Engineer: The target is septation protein SpoVG from Heliobacteriaceae: MTEVRFNQVNLHGAVKALVSVTIDDSFAVHEIKVIEGKNGLFIAMPSQVLPDGTYQDIVHPLTQETRDYISNILLEAFNSMVEEMNTMKRT

The starting design is a 66-residue minibinder: SILNLNYTFPARFIRRAVYLMRLERGERVPPEATREVRRLLKIPKFRREAPAFREMMGKIYAHENQ

This is the structural model for those sequences.
């Protein structure tokens, strides 16, 4: 996983960003979400709503280790952006 | 409201682009960060992407202050 695109940003909402990642210049995953939950930010994989109103991921890592790795990369990127935004507000 | 963006960066460049923006403002960063940014500025891709990241941050800042 090598490249990150911030497709949408909304720092006022619970869904803070929509993100795309490009894997090895060969495969792209769209609609990854950065979400503010009660215990802080987390990453949600692309999902669809089922007829019963529940959500199902349509793309997901196969292991928890890979999920944590992807989440840490994306959250580090997003948090770096927010930290810079906060610094810009002070100047 | 939602801000739409069309910027793509290598994940490893983002934190260093933030450090570069801080250095350009005369702010201090850890010495290791200064060396990392200086090394990346020798890479043509980072030199092209760092201004684009600054542009993106400007758009986000403007949107957040409307």
């Amino acid at each position: 996983m090598t490249e990150v695109r911030f497709n949408q940003v909304n720092l006022h909402g619970a869904v803070k960003a929509l993100v795309s990642v490009t894997i090895d210049d060969s495969f792209a995953v769209h609609e990854i979400k950065v979400i503010e939950g009660k215990n802080g930010l987390f990453i949600a994989m692309p999902s669809q709503v089922l007829p019963d109103g529940t959500y199902q991921d349509i793309v997901h890592p196969l292991t928890q280790e890979t999920r944590d790795y992807i989440s840490n990369i994306l959250l580090e990127a997003f948090n770096s952006m927010v930290e810079e935004m906060n610094t810009m507000k002070r100047t | 409201s939602i801000l739409n963006l069309n910027y793509t960066f290598p994940a490893r460049f983002i934190r260093r682009a933030v450090y570069l923006m801080r250095l350009e403002r005369g702010e201090r960063v850890p010495p290791e960060a200064t060396r990392e940014v200086r090394r990346l500025l020798k890479i043509p891709k980072f030199r092209r992407e760092a201004p684009a990241f600054r542009e993106m941050m400007g758009k986000i800042y403007a949107h957040e202050n409307q």

Where does it sit?

Analyst: Its opening loop and strand run along the target's Thr2 to Asn10, while its first and third helices cover the target helix bearing Met81, Glu84, Met85 and Met88. Every structure and outcome here is a computed prediction, not a laboratory measurement. Each binder mutant is compared with the template, the best design so far.

Engineer: Is p.Phe9Ile/p.Ala11Ile likely to be harmful to binding?

Analyst: Yes, likely harmful. Binder positions 9, in the strand, and 11, in the first helix, keep their backbone hydrogen bonds to target Val4 and Thr2. Ile11 adds contacts with target Met1, Glu3, Val4 and Ile73, but binder Thr8 loses its packing against target Arg5. Neither mutation can be blamed alone.

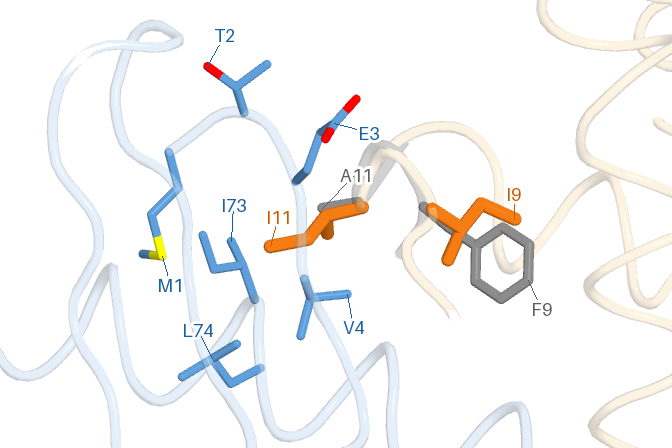
The p.Phe9Ile/p.Ala11Ile sites, with old side chains gray, new ones orange, and target residues, including Thr2, Val4 and Ile73, blue. Throughout, dashed lines are the polar contacts of just the one model drawn; the discussion ignores those that don't recur across predictions.

Engineer: Does p.Ile60Leu/p.Tyr61Leu make this a weaker binder?

Analyst: Yes, predicted weaker. In the third helix, position 60 trades target Met81 for Leu11, and position 61 keeps target Met88 and Lys89 but loses Met85. Poorer coverage of the greasy methionines may be the cost.

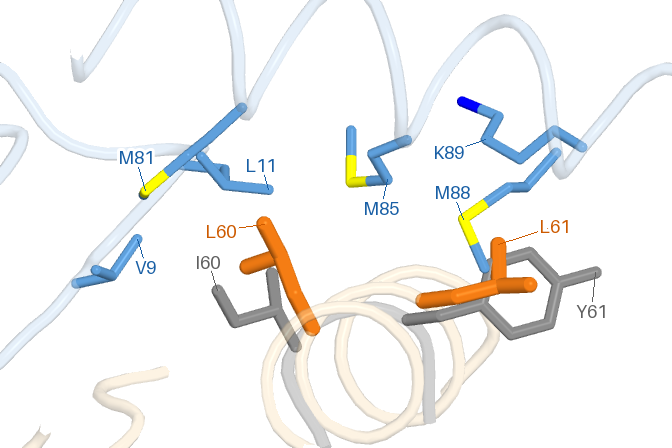
The p.Ile60Leu/p.Tyr61Leu sites with target Leu11, Met81, Met85, Met88 and Lys89.

Engineer: Does p.Glu64Tyr leave binding intact?

Analyst: Yes, and it is predicted to improve it. Glu64, in the third helix, touches target Leu11 and Met85 and hydrogen-bonds to His12. Tyrosine lies against target Leu11 and His12 and hydrogen-bonds to the backbone of Val9 and Leu11. A ring with a polar tip seems to suit this partly hydrophobic loop. This mutant becomes the template.

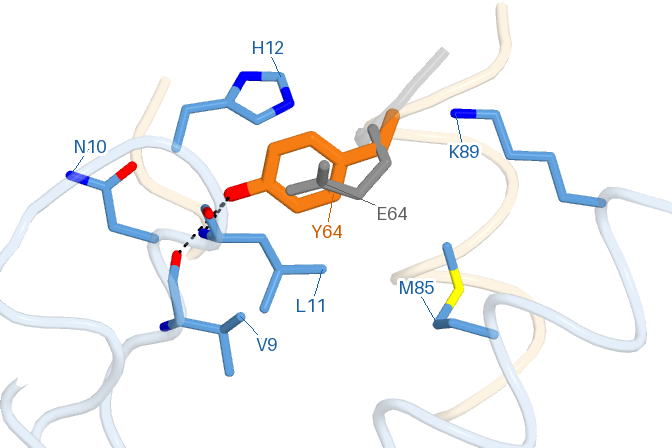
The p.Glu64Tyr site with target Val9, Leu11, His12 and Met85.

Engineer: Is p.Arg12Lys likely to be harmful?

Analyst: No, likely neutral. Either long, positive side chain reaches from the first helix to target Met1. The template keeps arginine.

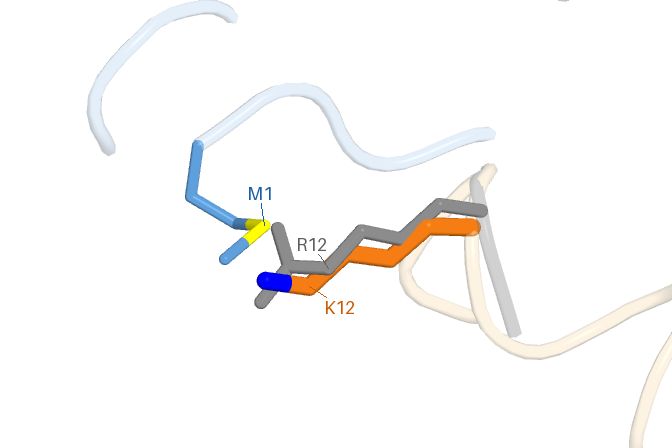
The p.Arg12Lys site with target Met1.

Engineer: Does p.Tyr7Trp/p.Arg25Tyr weaken binding?

Analyst: Yes, it is predicted to be far weaker. In the template, strand residue Tyr7 only grazes target Val4, Arg5 and Phe6, while first-helix Arg25 forms a salt bridge with target Glu84. The mutant cannot be placed reliably, so its contacts are unknown. Added bulk, lost charge or both could be responsible.

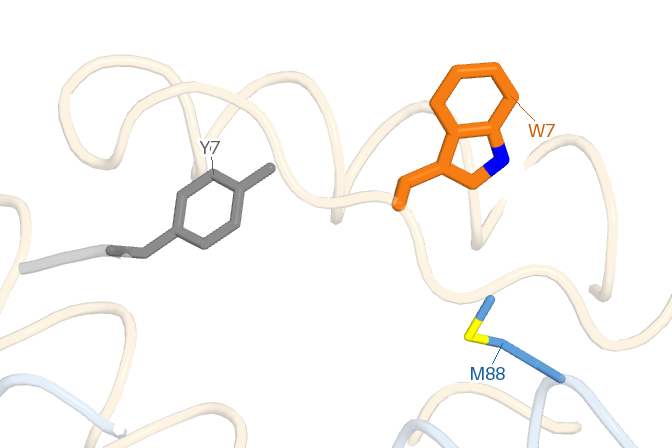
The p.Tyr7Trp site with target Met88, the mutant overlaid on the template's pose.

Engineer: Does p.Leu3Arg leave binding intact?

Analyst: No, it severely impairs predicted binding. Leu3, in the opening loop, makes a backbone hydrogen bond with target Val9. With arginine, the binder's placement becomes uncertain, so I can only infer that a charge is unwelcome beside that hydrophobic residue.

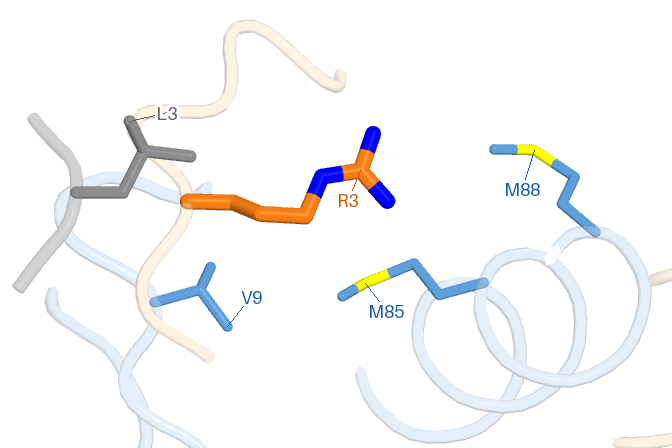
The p.Leu3Arg site with target Val9, Met85 and Met88.

Engineer: Is p.Asn6Gly likely to harm binding?

Analyst: No, likely neutral. The loop asparagine only brushes target Arg5 and Phe6, and glycine makes a backbone hydrogen bond with that phenylalanine. The side chain seems dispensable, but the template stays as it is.

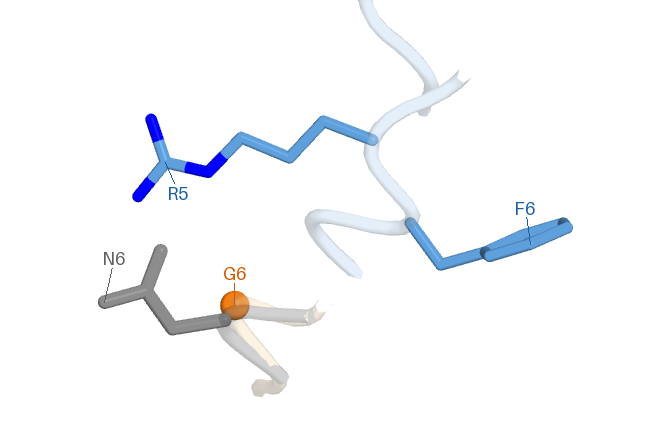
The p.Asn6Gly site with target Arg5 and Phe6.

Engineer: Does p.Tyr61Phe make this a weaker binder?

Analyst: No, a stronger one in the prediction. Both rings rest on target Met85, Met88 and Lys89, so the contacts don't explain the gain. Perhaps this mostly nonpolar patch prefers a ring without a hydroxyl. Phe61 joins the template.

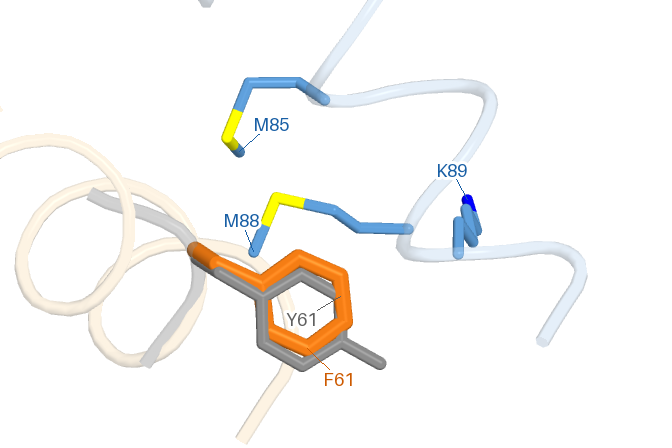
The p.Tyr61Phe site with target Met85, Met88 and Lys89.

Engineer: Does p.Phe61Ile leave binding intact?

Analyst: No, it is expected to impair it. Isoleucine keeps target Met85 and Met88 but misses Lys89, and binder Ile60 loses target Met85. As the earlier leucine also suggests, hydrophobicity seems insufficient without a ring's reach.

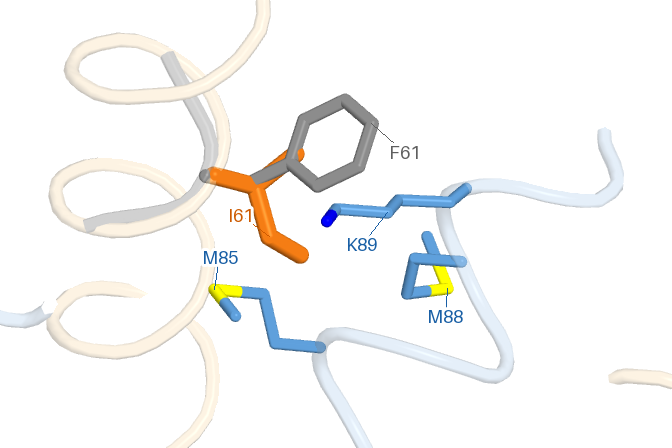
The p.Phe61Ile site with target Met85, Met88 and Lys89.

Engineer: Is p.Arg15Lys/p.Pro51Ala likely to be harmful?

Analyst: No, likely beneficial. First-helix Arg15 has a salt bridge with target Glu76, whereas lysine merely skims target Ser80. Position 51, in the third helix, has no consistent target contact either way. Elsewhere, binder Leu3, Ile60 and Tyr64 gain packing against target Val9, Met81 and Met85, respectively, though other contacts go. The pair may help the binder settle, and both mutations enter the template.

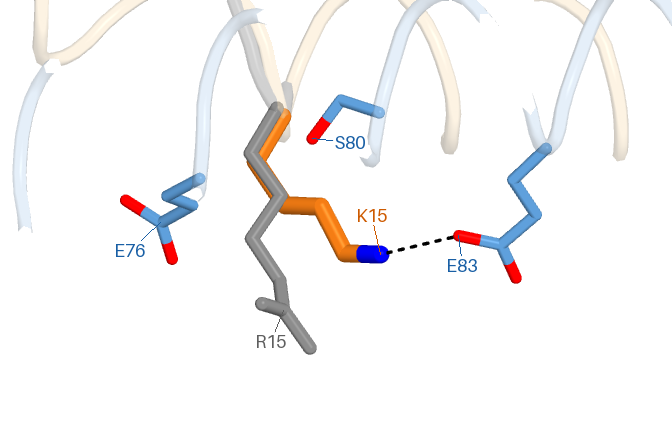
The p.Arg15Lys site with target Glu76, Ser80 and Glu83.

Engineer: Does p.Ile2Phe weaken binding?

Analyst: No, predicted binding is about the same. Loop residue Ile2 touches target Gln8 and Asn10, and phenylalanine adds target Val9 and Val15. The extra contact brings no clear gain, so Ile2 stays.

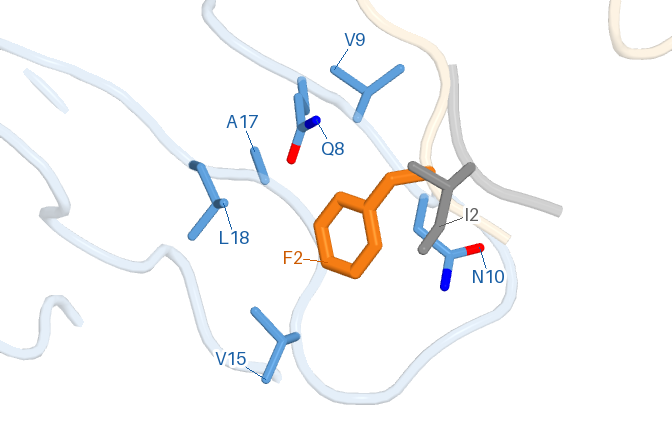
The p.Ile2Phe site with target Gln8, Val9, Asn10 and Val15.

Engineer: Does p.Arg12Ala/p.Tyr64Glu leave binding intact?

Analyst: No, modelled binding falls sharply. Position 12 gives up only a faint touch on target Met1. Position 64 regains its hydrogen bond to target His12 but loses its packing there and its bond to the target's Leu11 backbone. That looks the larger loss, though this pair cannot establish it.

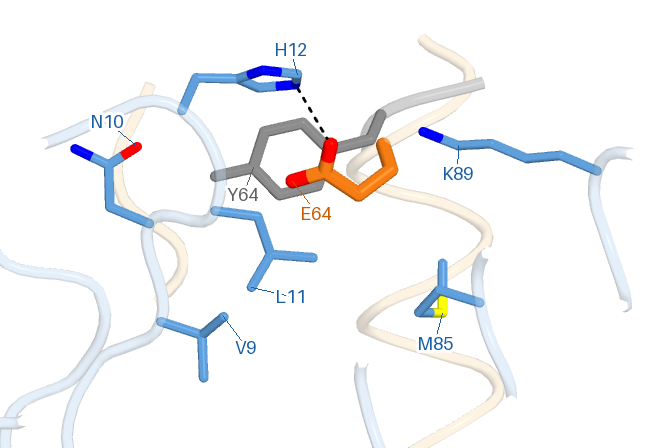
The p.Tyr64Glu site with target Leu11, His12, Met85 and Lys89.

Engineer: Is p.Met57Phe likely to be harmful?

Analyst: Yes, likely harmful. Third-helix Met57 nestles among target Met81, Glu84, Met85 and Met88. Phenylalanine loses Met81, and some packing along the binder's loop and strand goes too. A flexible chain probably fits here better than a rigid ring.

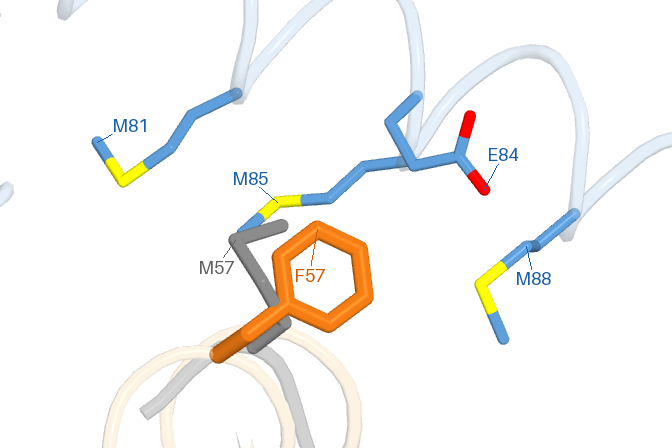
The p.Met57Phe site with target Met81, Glu84, Met85 and Met88.

Engineer: Does p.Lys15Arg make this a weaker binder?

Analyst: Yes, far weaker by prediction. Lysine grazes target Ser80, and arginine grazes target Ile73 without recovering its salt bridge. Binder Val18, Met57 and Ile60 lose contact with target Glu84, Met88 and Met81, respectively. So lysine is favored with Ala51 present, though its own contacts don't explain why.

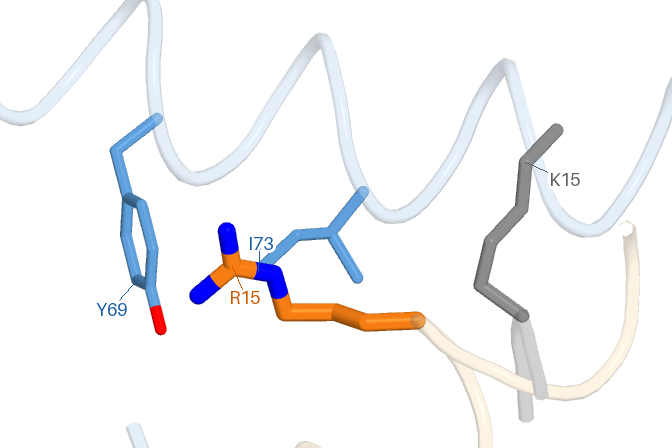
The p.Lys15Arg site with target Tyr69 and Ile73, the template overlaid on the mutant's pose.

Engineer: Does p.Ile14Val/p.Arg22Leu leave binding intact?

Analyst: Yes, predicted binding is essentially untouched. In the first helix, valine keeps isoleucine's contacts with target Phe6 and Ala77. Position 22 exchanges a salt bridge with target Glu83 for contact with target Thr87, so that bridge appears replaceable. Neither mutation is carried forward.

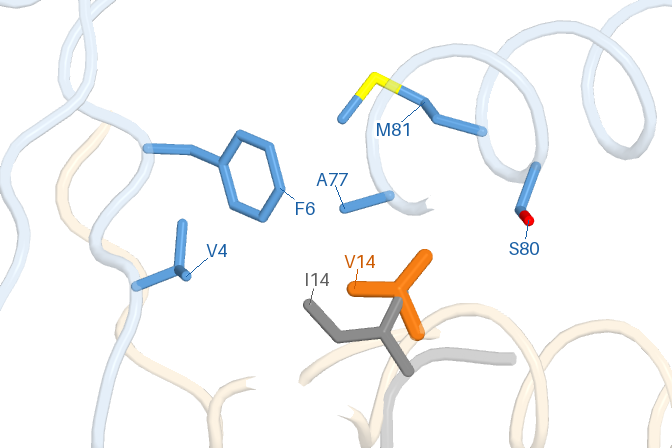
The p.Ile14Val site with target Val4, Phe6, Ala77 and Met81.

Engineer: Is p.Ala11Gly likely to be harmful?

Analyst: Yes, likely very harmful. Glycine keeps the backbone hydrogen bond with target Thr2 but loses alanine's packing there. Target Phe6 also loses its backbone bond with binder Tyr7 and its contact with binder Phe9. Glycine's flexibility may loosen the junction of strand and helix.

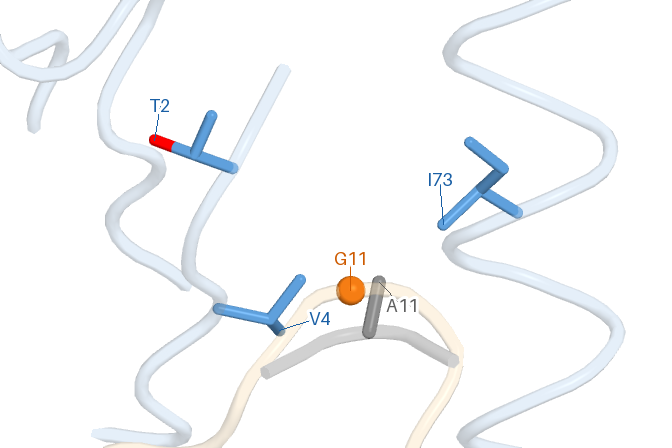
The p.Ala11Gly site with target Thr2, Val4 and Ile73.

Engineer: Does p.Phe9Val/p.Pro10Asn weaken binding?

Analyst: Yes, it is computed to be far weaker. Valine keeps the backbone bond to target Val4 but loses the ring's contact with target Phe6. Asparagine, like proline, touches target Met1. Losing either the ring or proline's rigidity could unsettle the strand.

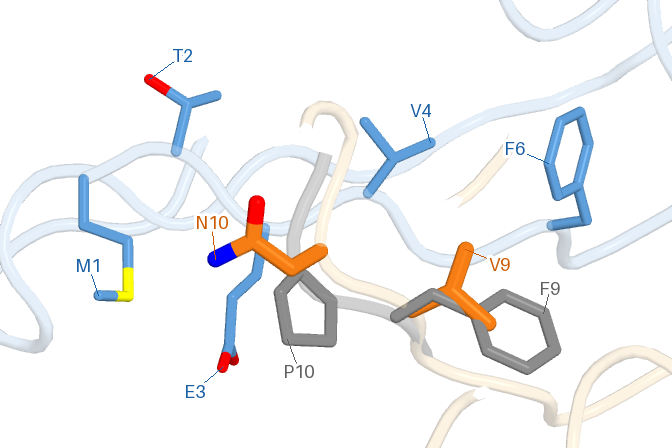
The p.Phe9Val/p.Pro10Asn sites with target Met1, Val4 and Phe6.

Engineer: Does p.Tyr64Glu alone leave binding intact?

Analyst: No, it greatly impairs predicted binding. Glutamate touches target Leu11 and Met85 and hydrogen-bonds to His12, but again lacks tyrosine's backbone bond and ring packing. This mutation is enough for a large loss, even with binder Arg12 in place.

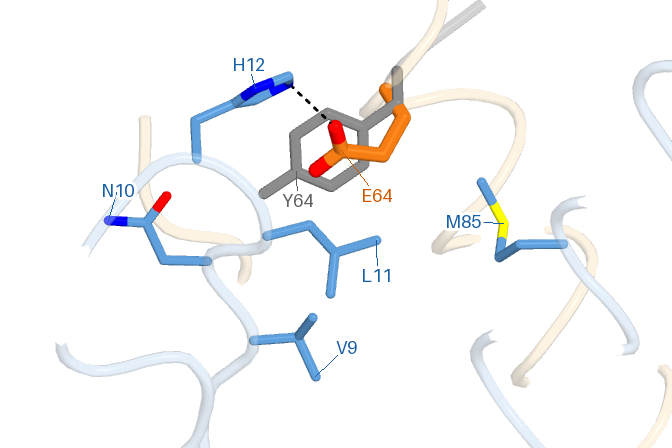
The p.Tyr64Glu site with target Val9, Leu11, His12 and Met85.

Engineer: Which design is best overall?

Analyst: The template carrying p.Arg15Lys/p.Pro51Ala/p.Tyr61Phe/p.Glu64Tyr, which has a confidently modelled interface and is predicted to bind far better than the start: SILNLNYTFPARFIKRAVYLMRLERGERVPPEATREVRRLLKIPKFRREAAAFREMMGKIFAHYNQ

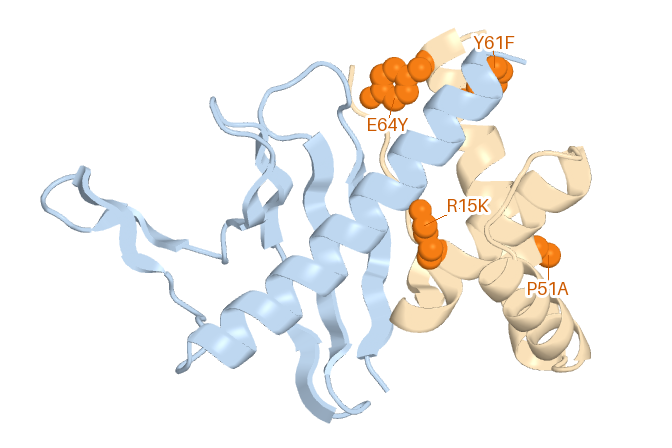
The whole complex, with the target pale blue, the binder pale orange and side chains that differ from the start as orange spheres.

Engineer: What does this target want from a binder?

Analyst: The predictions favor backbone pairing along the target's Thr2 to Val9, with a hydrophobic leucine at binder position 3 and a small alanine at 11. Binder Phe9 and Pro10 look worth keeping, as do Tyr7 and Arg25, though that evidence comes only from paired mutations.

Over the target's methionines, they favor the binder's flexible Met57, hydrophobic Ile60 and aromatic Phe61, with Tyr64 reaching the backbone of target Leu11. They also prefer lysine at binder position 15, alongside Ala51.

They disfavor arginine at binder positions 3 and 15, glycine at 11, phenylalanine at 57, a branched aliphatic chain at 61 and glutamate at 64. Extra contacts or a salt bridge do not by themselves ensure better predicted binding.